# Substitutions in a minibinder against an Immunity protein 63 domain-containing protein

The target is an Immunity protein 63 domain-containing protein from Bacteroidota, or possibly one domain of it.

Target sequence: MGFELIDYKNKGFQTSDIFMQLAIYYINEEFKKEQYIFTNKHSLEEYHKSVINGQMAGWFAFLWDLYIANASEEETMIQILQAVKTIIHHKENYISVNELQAIPTADGDFKIFYRKPFQTAELIRILDALIQMLQGTWNDTNYDMDINYRYSID

Starting binder sequence: LLERLQAKFAALMKIMDGLRAEERRLYAAIMAVPPGSEEDKKLSKQFKDTLKAKKVVAIKFHATMMKIKHEKERLAAQ

Predicted structure:
Amino acid sequence: MGFELIDYKNKGFQTSDIFMQLAIYYINEEFKKEQYIFTNKHSLEEYHKSVINGQMAGWFAFLWDLYIANASEEETMIQILQAVKTIIHHKENYISVNELQAIPTADGDFKIFYRKPFQTAELIRILDALIQMLQGTWNDTNYDMDINYRYSID
Amino acid sequence: LLERLQAKFAALMKIMDGLRAEERRLYAAIMAVPPGSEEDKKLSKQFKDTLKAKKVVAIKFHATMMKIKHEKERLAAQ
Repeated sequence: MGFELIDYKNKGFQTSDIFMQLAIYYINEEFKKEQYIFTNKHSLEEYHKSVINGQMAGWFAFLWDLYIANASEEETMIQILQAVKTIIHHKENYISVNELQAIPTADGDFKIFYRKPFQTAELIRILDALIQMLQGTWNDTNYDMDINYRYSID
Repeated sequence: LLERLQAKFAALMKIMDGLRAEERRLYAAIMAVPPGSEEDKKLSKQFKDTLKAKKVVAIKFHATMMKIKHEKERLAAQ
């Protein structure tokens, strides 16, 4: 499991691709709703699906700066991220194994990895970092985000 | 056209494999030195530069994958 750079407009953090894969699943379930308008909607949705399906395993790159076209779309993505945070908060402390195993993905390694409940707080940390990057308020000079090892230890 | 795109994809995979090997080496080297040392700062800069290079390659990789998908669809419609 390698560290992947998750950046937007030269601000970012590092985390495991498999944790971003989970985050992008929940983001895309909200993103695909018709009320959210993006110039590159189809391409960005297809990018998210490629991540979810493990097509970027080992080669992961975070490509939002390629697809998010302007400040209005940044605000729309922030709305999406805040809606996802609400959904994740409603799950309380953990995403259950049953829910993780029910995620529709072609990636068999995802199913092998996610065999324990996942702490919602770790996913919220990813979502908060993404919001701050889009707002331009992410100011952690250390690109490291210490999210991944709690799941791996347990 | 498809063959040329697939050759480009394979070349990008090879470049990415090298960058991931360098990433792993630098991470291990960083963990072996005192935090905040001059060697930590030097290695951390190299590590961040390697991660940025991975992103450049991944952008080309994704674009090439999309071109391959479109070419396969075009050929399947013949």

All structures and binding effects here are computational predictions, with no experimental measurements behind them.

## 1. H62E

What does H62E, in the binder's second helix, do to the starting design?

Prediction: It is predicted to weaken binding. Neither version can be placed reliably on the target, so contacts cannot explain why. The starting design remains the template, the best design so far.

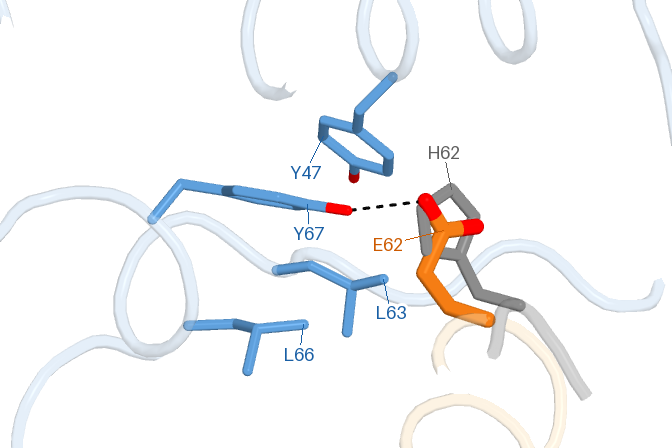
H62E is shown with the old side chain in gray, the new one in orange, and target Y47, L63, L66 and Y67 in blue. Each close-up shows one of several predicted models, with close polar atoms joined by dashes; the text goes by what most predictions agree on, which may be fewer bonds.

## 2. K55G

How does K55G, in the same helix, fare?

Prediction: It comes out behind in the prediction and is dropped. The binding arrangement is still uncertain, though glycine removes a positive charge and may loosen the helix.

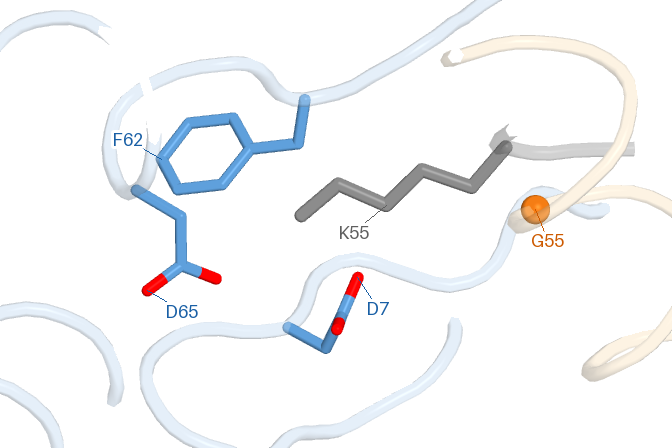
K55G is shown with target D7, F62 and D65.

## 3. K48L

What follows when K48L puts a nonpolar side chain on helix 2?

Prediction: Predicted binding is improved, and K48L enters the template. The binder now settles into a credible position, with its L48 against target N142. Leucine may help through this contact or by stabilizing the helix.

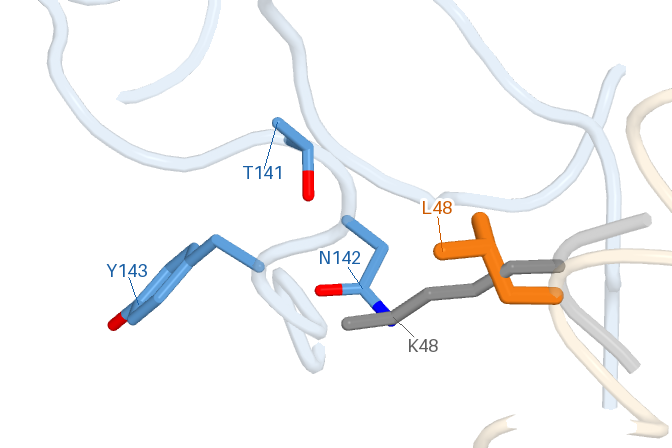
K48L is shown with target T141, N142 and Y143.

## 4. F9Y

Does adding a hydroxyl to helix 1 through F9Y matter?

Prediction: Predicted binding is essentially unchanged, so F9 stays. Neither ring contacts the target consistently here. Binder K54 gains a hydrogen bond to the backbone of target F3, without evident benefit.

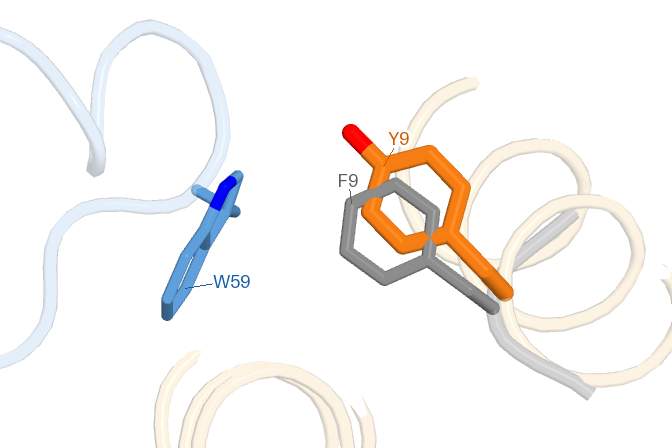
F9Y is shown with target W59.

## 5. S44R

What is the effect of S44R in helix 2?

Prediction: It is predicted to strengthen binding and is kept. Serine has no lasting contact, while the longer arginine just grazes target M145. Elsewhere, binder M13 meets target W59 as binder M65 leaves it, and binder H62 loses its hydrogen bond to target Y67. These mixed changes offer no clear explanation.

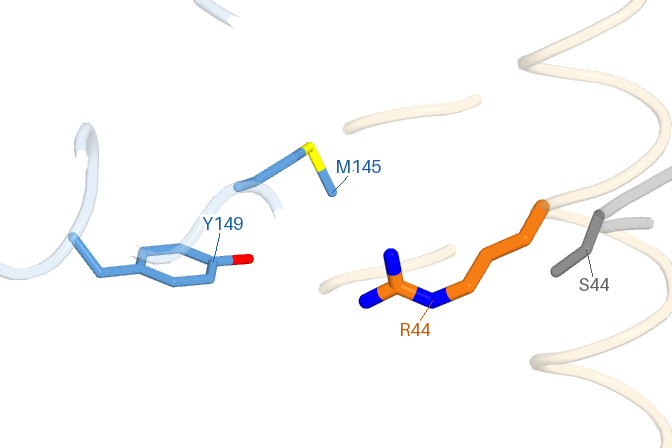
S44R is shown with target M145 and Y149.

## 6. I59S

How does I59S, in helix 2, compare with the template?

Prediction: Predicted binding is reduced, and I59 is retained. Isoleucine rests against target L63, whereas serine only brushes target A61 and L63. The lost nonpolar packing probably outweighs a new contact between binder L48 and target Y143.

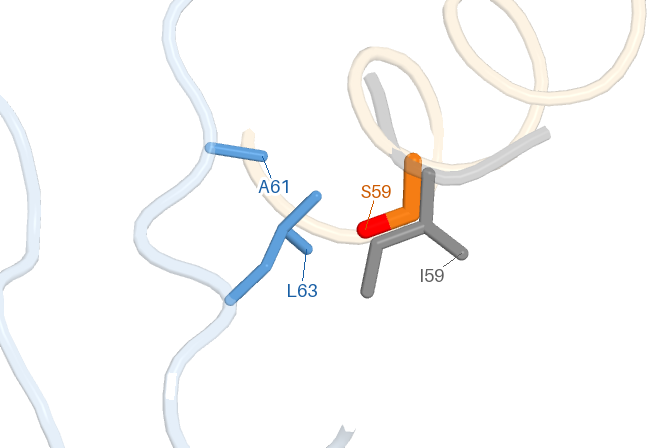
I59S is shown with target A61 and L63.

## 7. Y27N/R44V/L48T

What happens when Y27N/R44V/L48T alters both helices?

Prediction: The combination is predicted to impair binding severely, so the template stands. Before the change, binder Y27 lies against target F3, binder R44 grazes target M145, and binder L48 skims target L5, Q14 and N142. Afterward, no dependable arrangement emerges. Losing the aromatic contact may matter, but the substitutions cannot be judged separately.

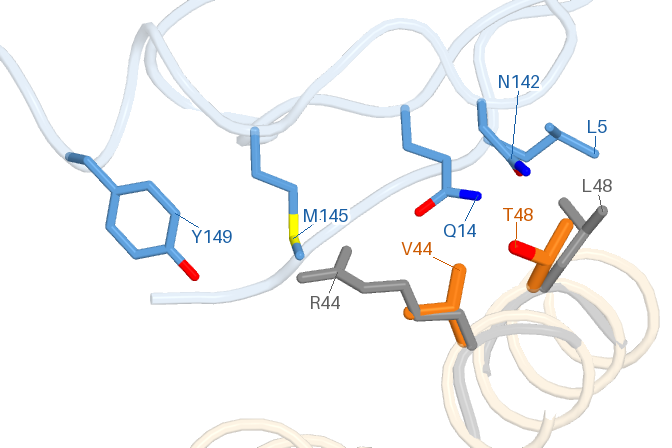
L48T and R44V are shown with target L5, Q14, N142, M145 and Y149, with the variant overlaid on the template's pose.

## 8. K52I

What does K52I do on helix 2?

Prediction: It is predicted to weaken binding and is set aside. Both side chains make only glancing contact with target L5. Binder H62 regains its hydrogen bond to target Y67, but binder I59 loses its packing with target L63, so the cost may be indirect.

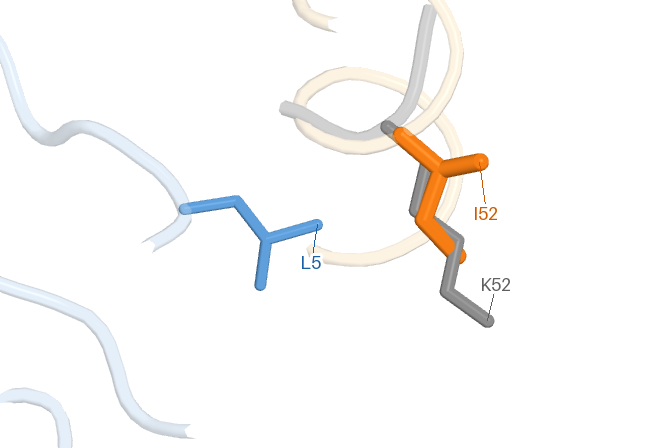
K52I is shown with target L5.

## 9. M16K/L51F

How does the binder respond to M16K/L51F, one substitution in each helix?

Prediction: Predicted binding falls sharply, and neither is kept. In the template, binder M16 covers target W59 and binder L51 sits against target F3 and Q14, while the variant has no reliable placement. A charge beside the tryptophan, crowding by phenylalanine, or both could be responsible.

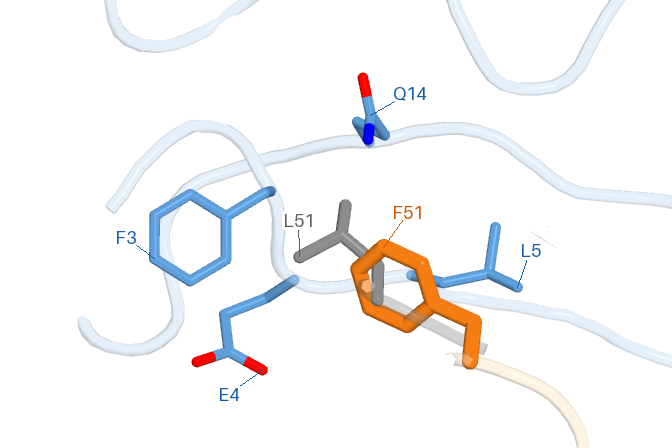
L51F is shown with target F3, E4, L5 and Q14.

## 10. E23N/L61

What comes of E23N/F61L, in helices 1 and 2 respectively?

Prediction: The pair is predicted to improve binding greatly and joins the template. Binder E23 hydrogen-bonds to the backbone of target F3, whereas N23 has no regular partner. Leucine at 61 preserves the phenylalanine's contact with target W59. Binder F9 now meets that tryptophan too, and binder Y27 and I30 reach target M1, although binder I59 eases off target L63. Broader nonpolar packing may explain the gain, which cannot be assigned to either substitution alone.

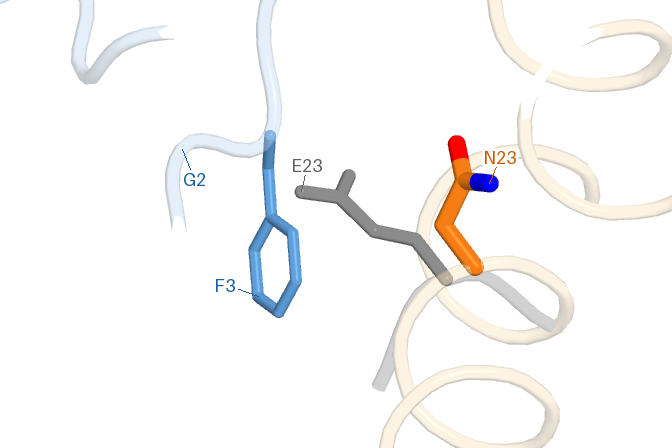
E23N is shown with target G2 and F3.

## 11. F9K/L61E

What if F9K/L61E places a charge on each helix?

Prediction: The variant comes out far behind in the prediction and is discarded. Binder F9 and L61 both lean on target W59. K9 loses that contact, and E61 keeps it but brings a carboxylate to a largely nonpolar ring. Either change could be costly.

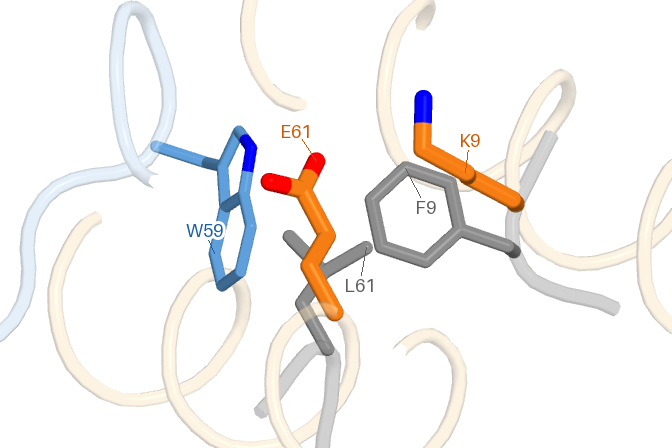
F9K and L61E are shown with target W59.

## 12. Y27F/R44V/H62L

Where does Y27F/R44V/H62L, spanning both helices, leave the design?

Prediction: Predicted binding is much reduced, leaving the template as it is. Binder residue 27 moves from target M1 and F3 to Q14, and binder residue 44 loses its faint touch on target M1. At binder position 62, packing with target L63 and a hydrogen bond to target Y67 give way to contacts with target M56 and W59. The whole binder shifts, pulling its I30 and F47 off the target's N-terminal residues, and contacts gained elsewhere apparently fail to compensate.

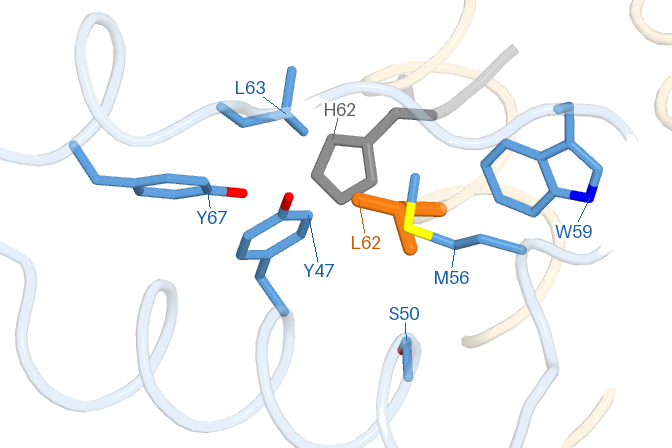
H62L is shown with target Y47, S50, M56, W59, L63 and Y67.

## 13. L48M/K52Y/A58M

How does L48M/K52Y/A58M, all on helix 2, turn out?

Prediction: It is predicted to weaken binding greatly and is not adopted. In the template, binder L48 meets target N142, binder K52 grazes target L5, and binder A58 nestles against target A61. The variant cannot be positioned with confidence. Methionine may be too large for position 58, though this step does not isolate it.

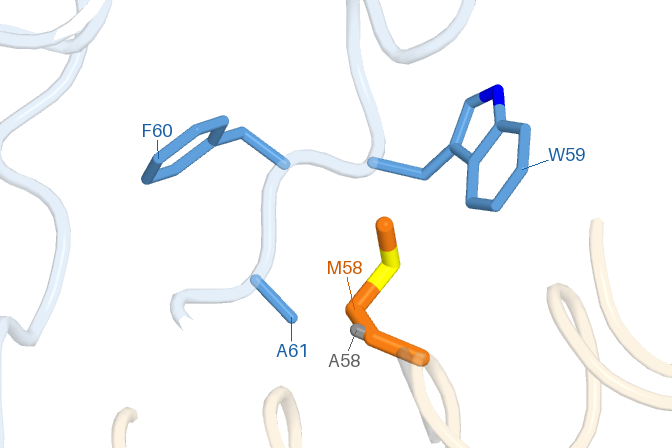
A58M is shown with target W59, F60 and A61.

## 14. I59Y/H62V

What results from I59Y/H62V, on neighboring turns of helix 2?

Prediction: A large drop in predicted binding rules the pair out. Binder Y59 presses against target L63 and L66, where isoleucine only brushes L63. Binder V62 adds contacts with target M56 and W59 but lacks histidine's hydrogen bond to target Y67. Meanwhile, binder Y27, I30 and F47 all release target M1, which may outweigh the local gains.

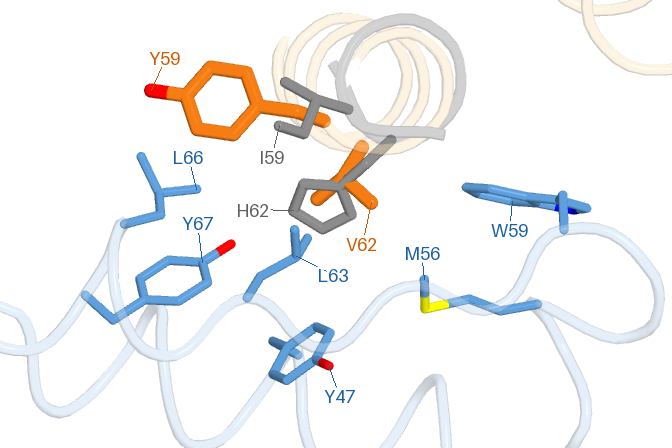
I59Y and H62V are shown with target Y47, M56, W59, L63, L66 and Y67.

## 15. A58G/H62Y/H70R

What does A58G/H62Y/H70R do to helix 2's side of the interface?

Prediction: This set comes out ahead in the prediction and is carried forward. Binder Y62 gives up the hydrogen bond to target Y67 but spreads across target Y47, M56 and W59 as well as L63. Binder G58 lightly touches target W59 and A61, replacing alanine's firmer contact with A61, and position 70 makes no lasting contact either way. Binder I59 gains target L66, and binder M66 gains target E46. The tyrosine's broad ring plausibly helps, though its share is not isolated here.

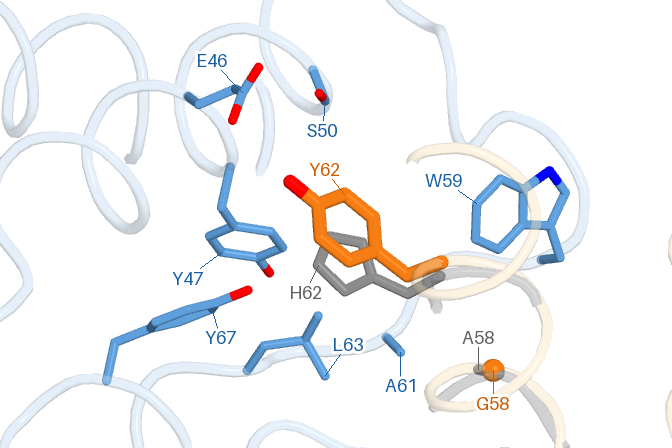
A58G and H62Y are shown with target E46, Y47, S50, W59, A61, L63 and Y67.

## 16. Y62T

What is the effect of Y62T alone?

Prediction: It is predicted to impair binding severely, so Y62 stays. Of the tyrosine's target partners, threonine keeps only L63, and binder M66 also parts from target E46. A short side chain seems unable to span this patch.

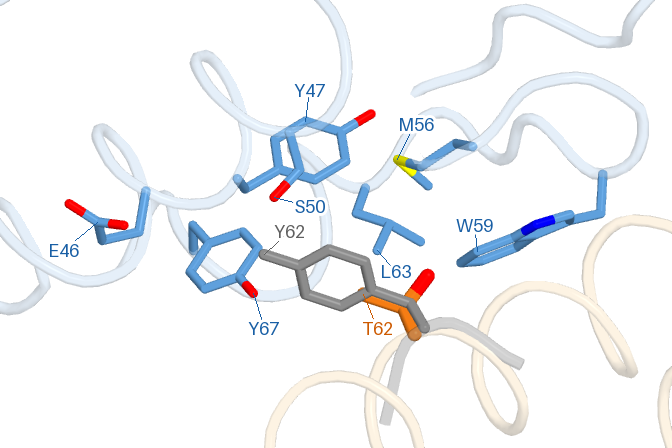
Y62T is shown with target E46, Y47, S50, M56, W59, L63 and Y67.

## What this target wants from a binder

The best design is the template from step 15, carrying E23N/S44R/K48L/A58G/F61L/H62Y/H70R. Its predicted binding is far better than the starting design's, and its interface is modelled with confidence.

Final binder sequence: LLERLQAKFAALMKIMDGLRAENRRLYAAIMAVPPGSEEDKKLRKQFLDTLKAKKVVGIKLYATMMKIKREKERLAAQ

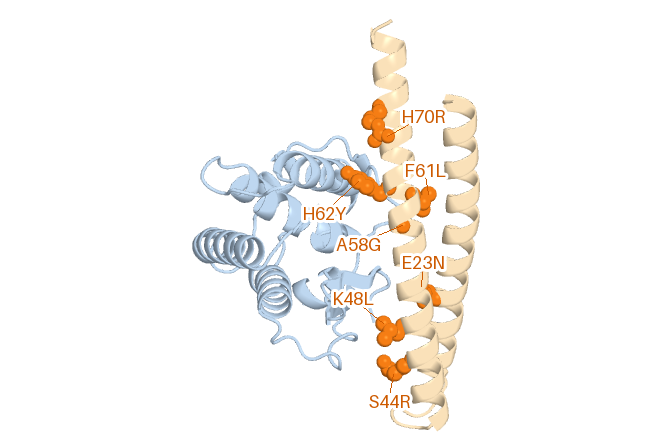
The final complex is shown with the target in pale blue, the binder in pale orange, and side chains that differ from the start as orange spheres.

The predictions favor nonpolar side chains around target W59, supplied by binder F9, M13, M16, L61 and M65. Next to these, they favor a large aromatic at binder position 62, where tyrosine spans target Y47, M56, W59 and L63, and isoleucine over serine at binder position 59. A second patch uses aromatic and aliphatic groups: binder Y27, I30, F47 and L51 together cover target M1, F3, L5 and Q14.

Basic side chains complete the modelled interface. Binder K54 forms a salt bridge with target E4, binder K55 with target D7 and D65, and binder K69 with target E46. Binder R20, K54 and K55 also hydrogen-bond to the target backbone at G58, F3 and F62, respectively. Of these binder residues, only K55 is tested by substitution. Binder L48 and R44 each improve predicted binding, although neither is a main contact in the final model.

The predictions disfavor glycine at binder position 55, isoleucine at 52, and threonine or glutamate at 62. Less certainly, because the evidence comes from combined substitutions, they disfavor charges at binder positions 9, 16 and 61, added bulk at 51 or 58, and changes that pull the binder away from the target's N-terminal patch.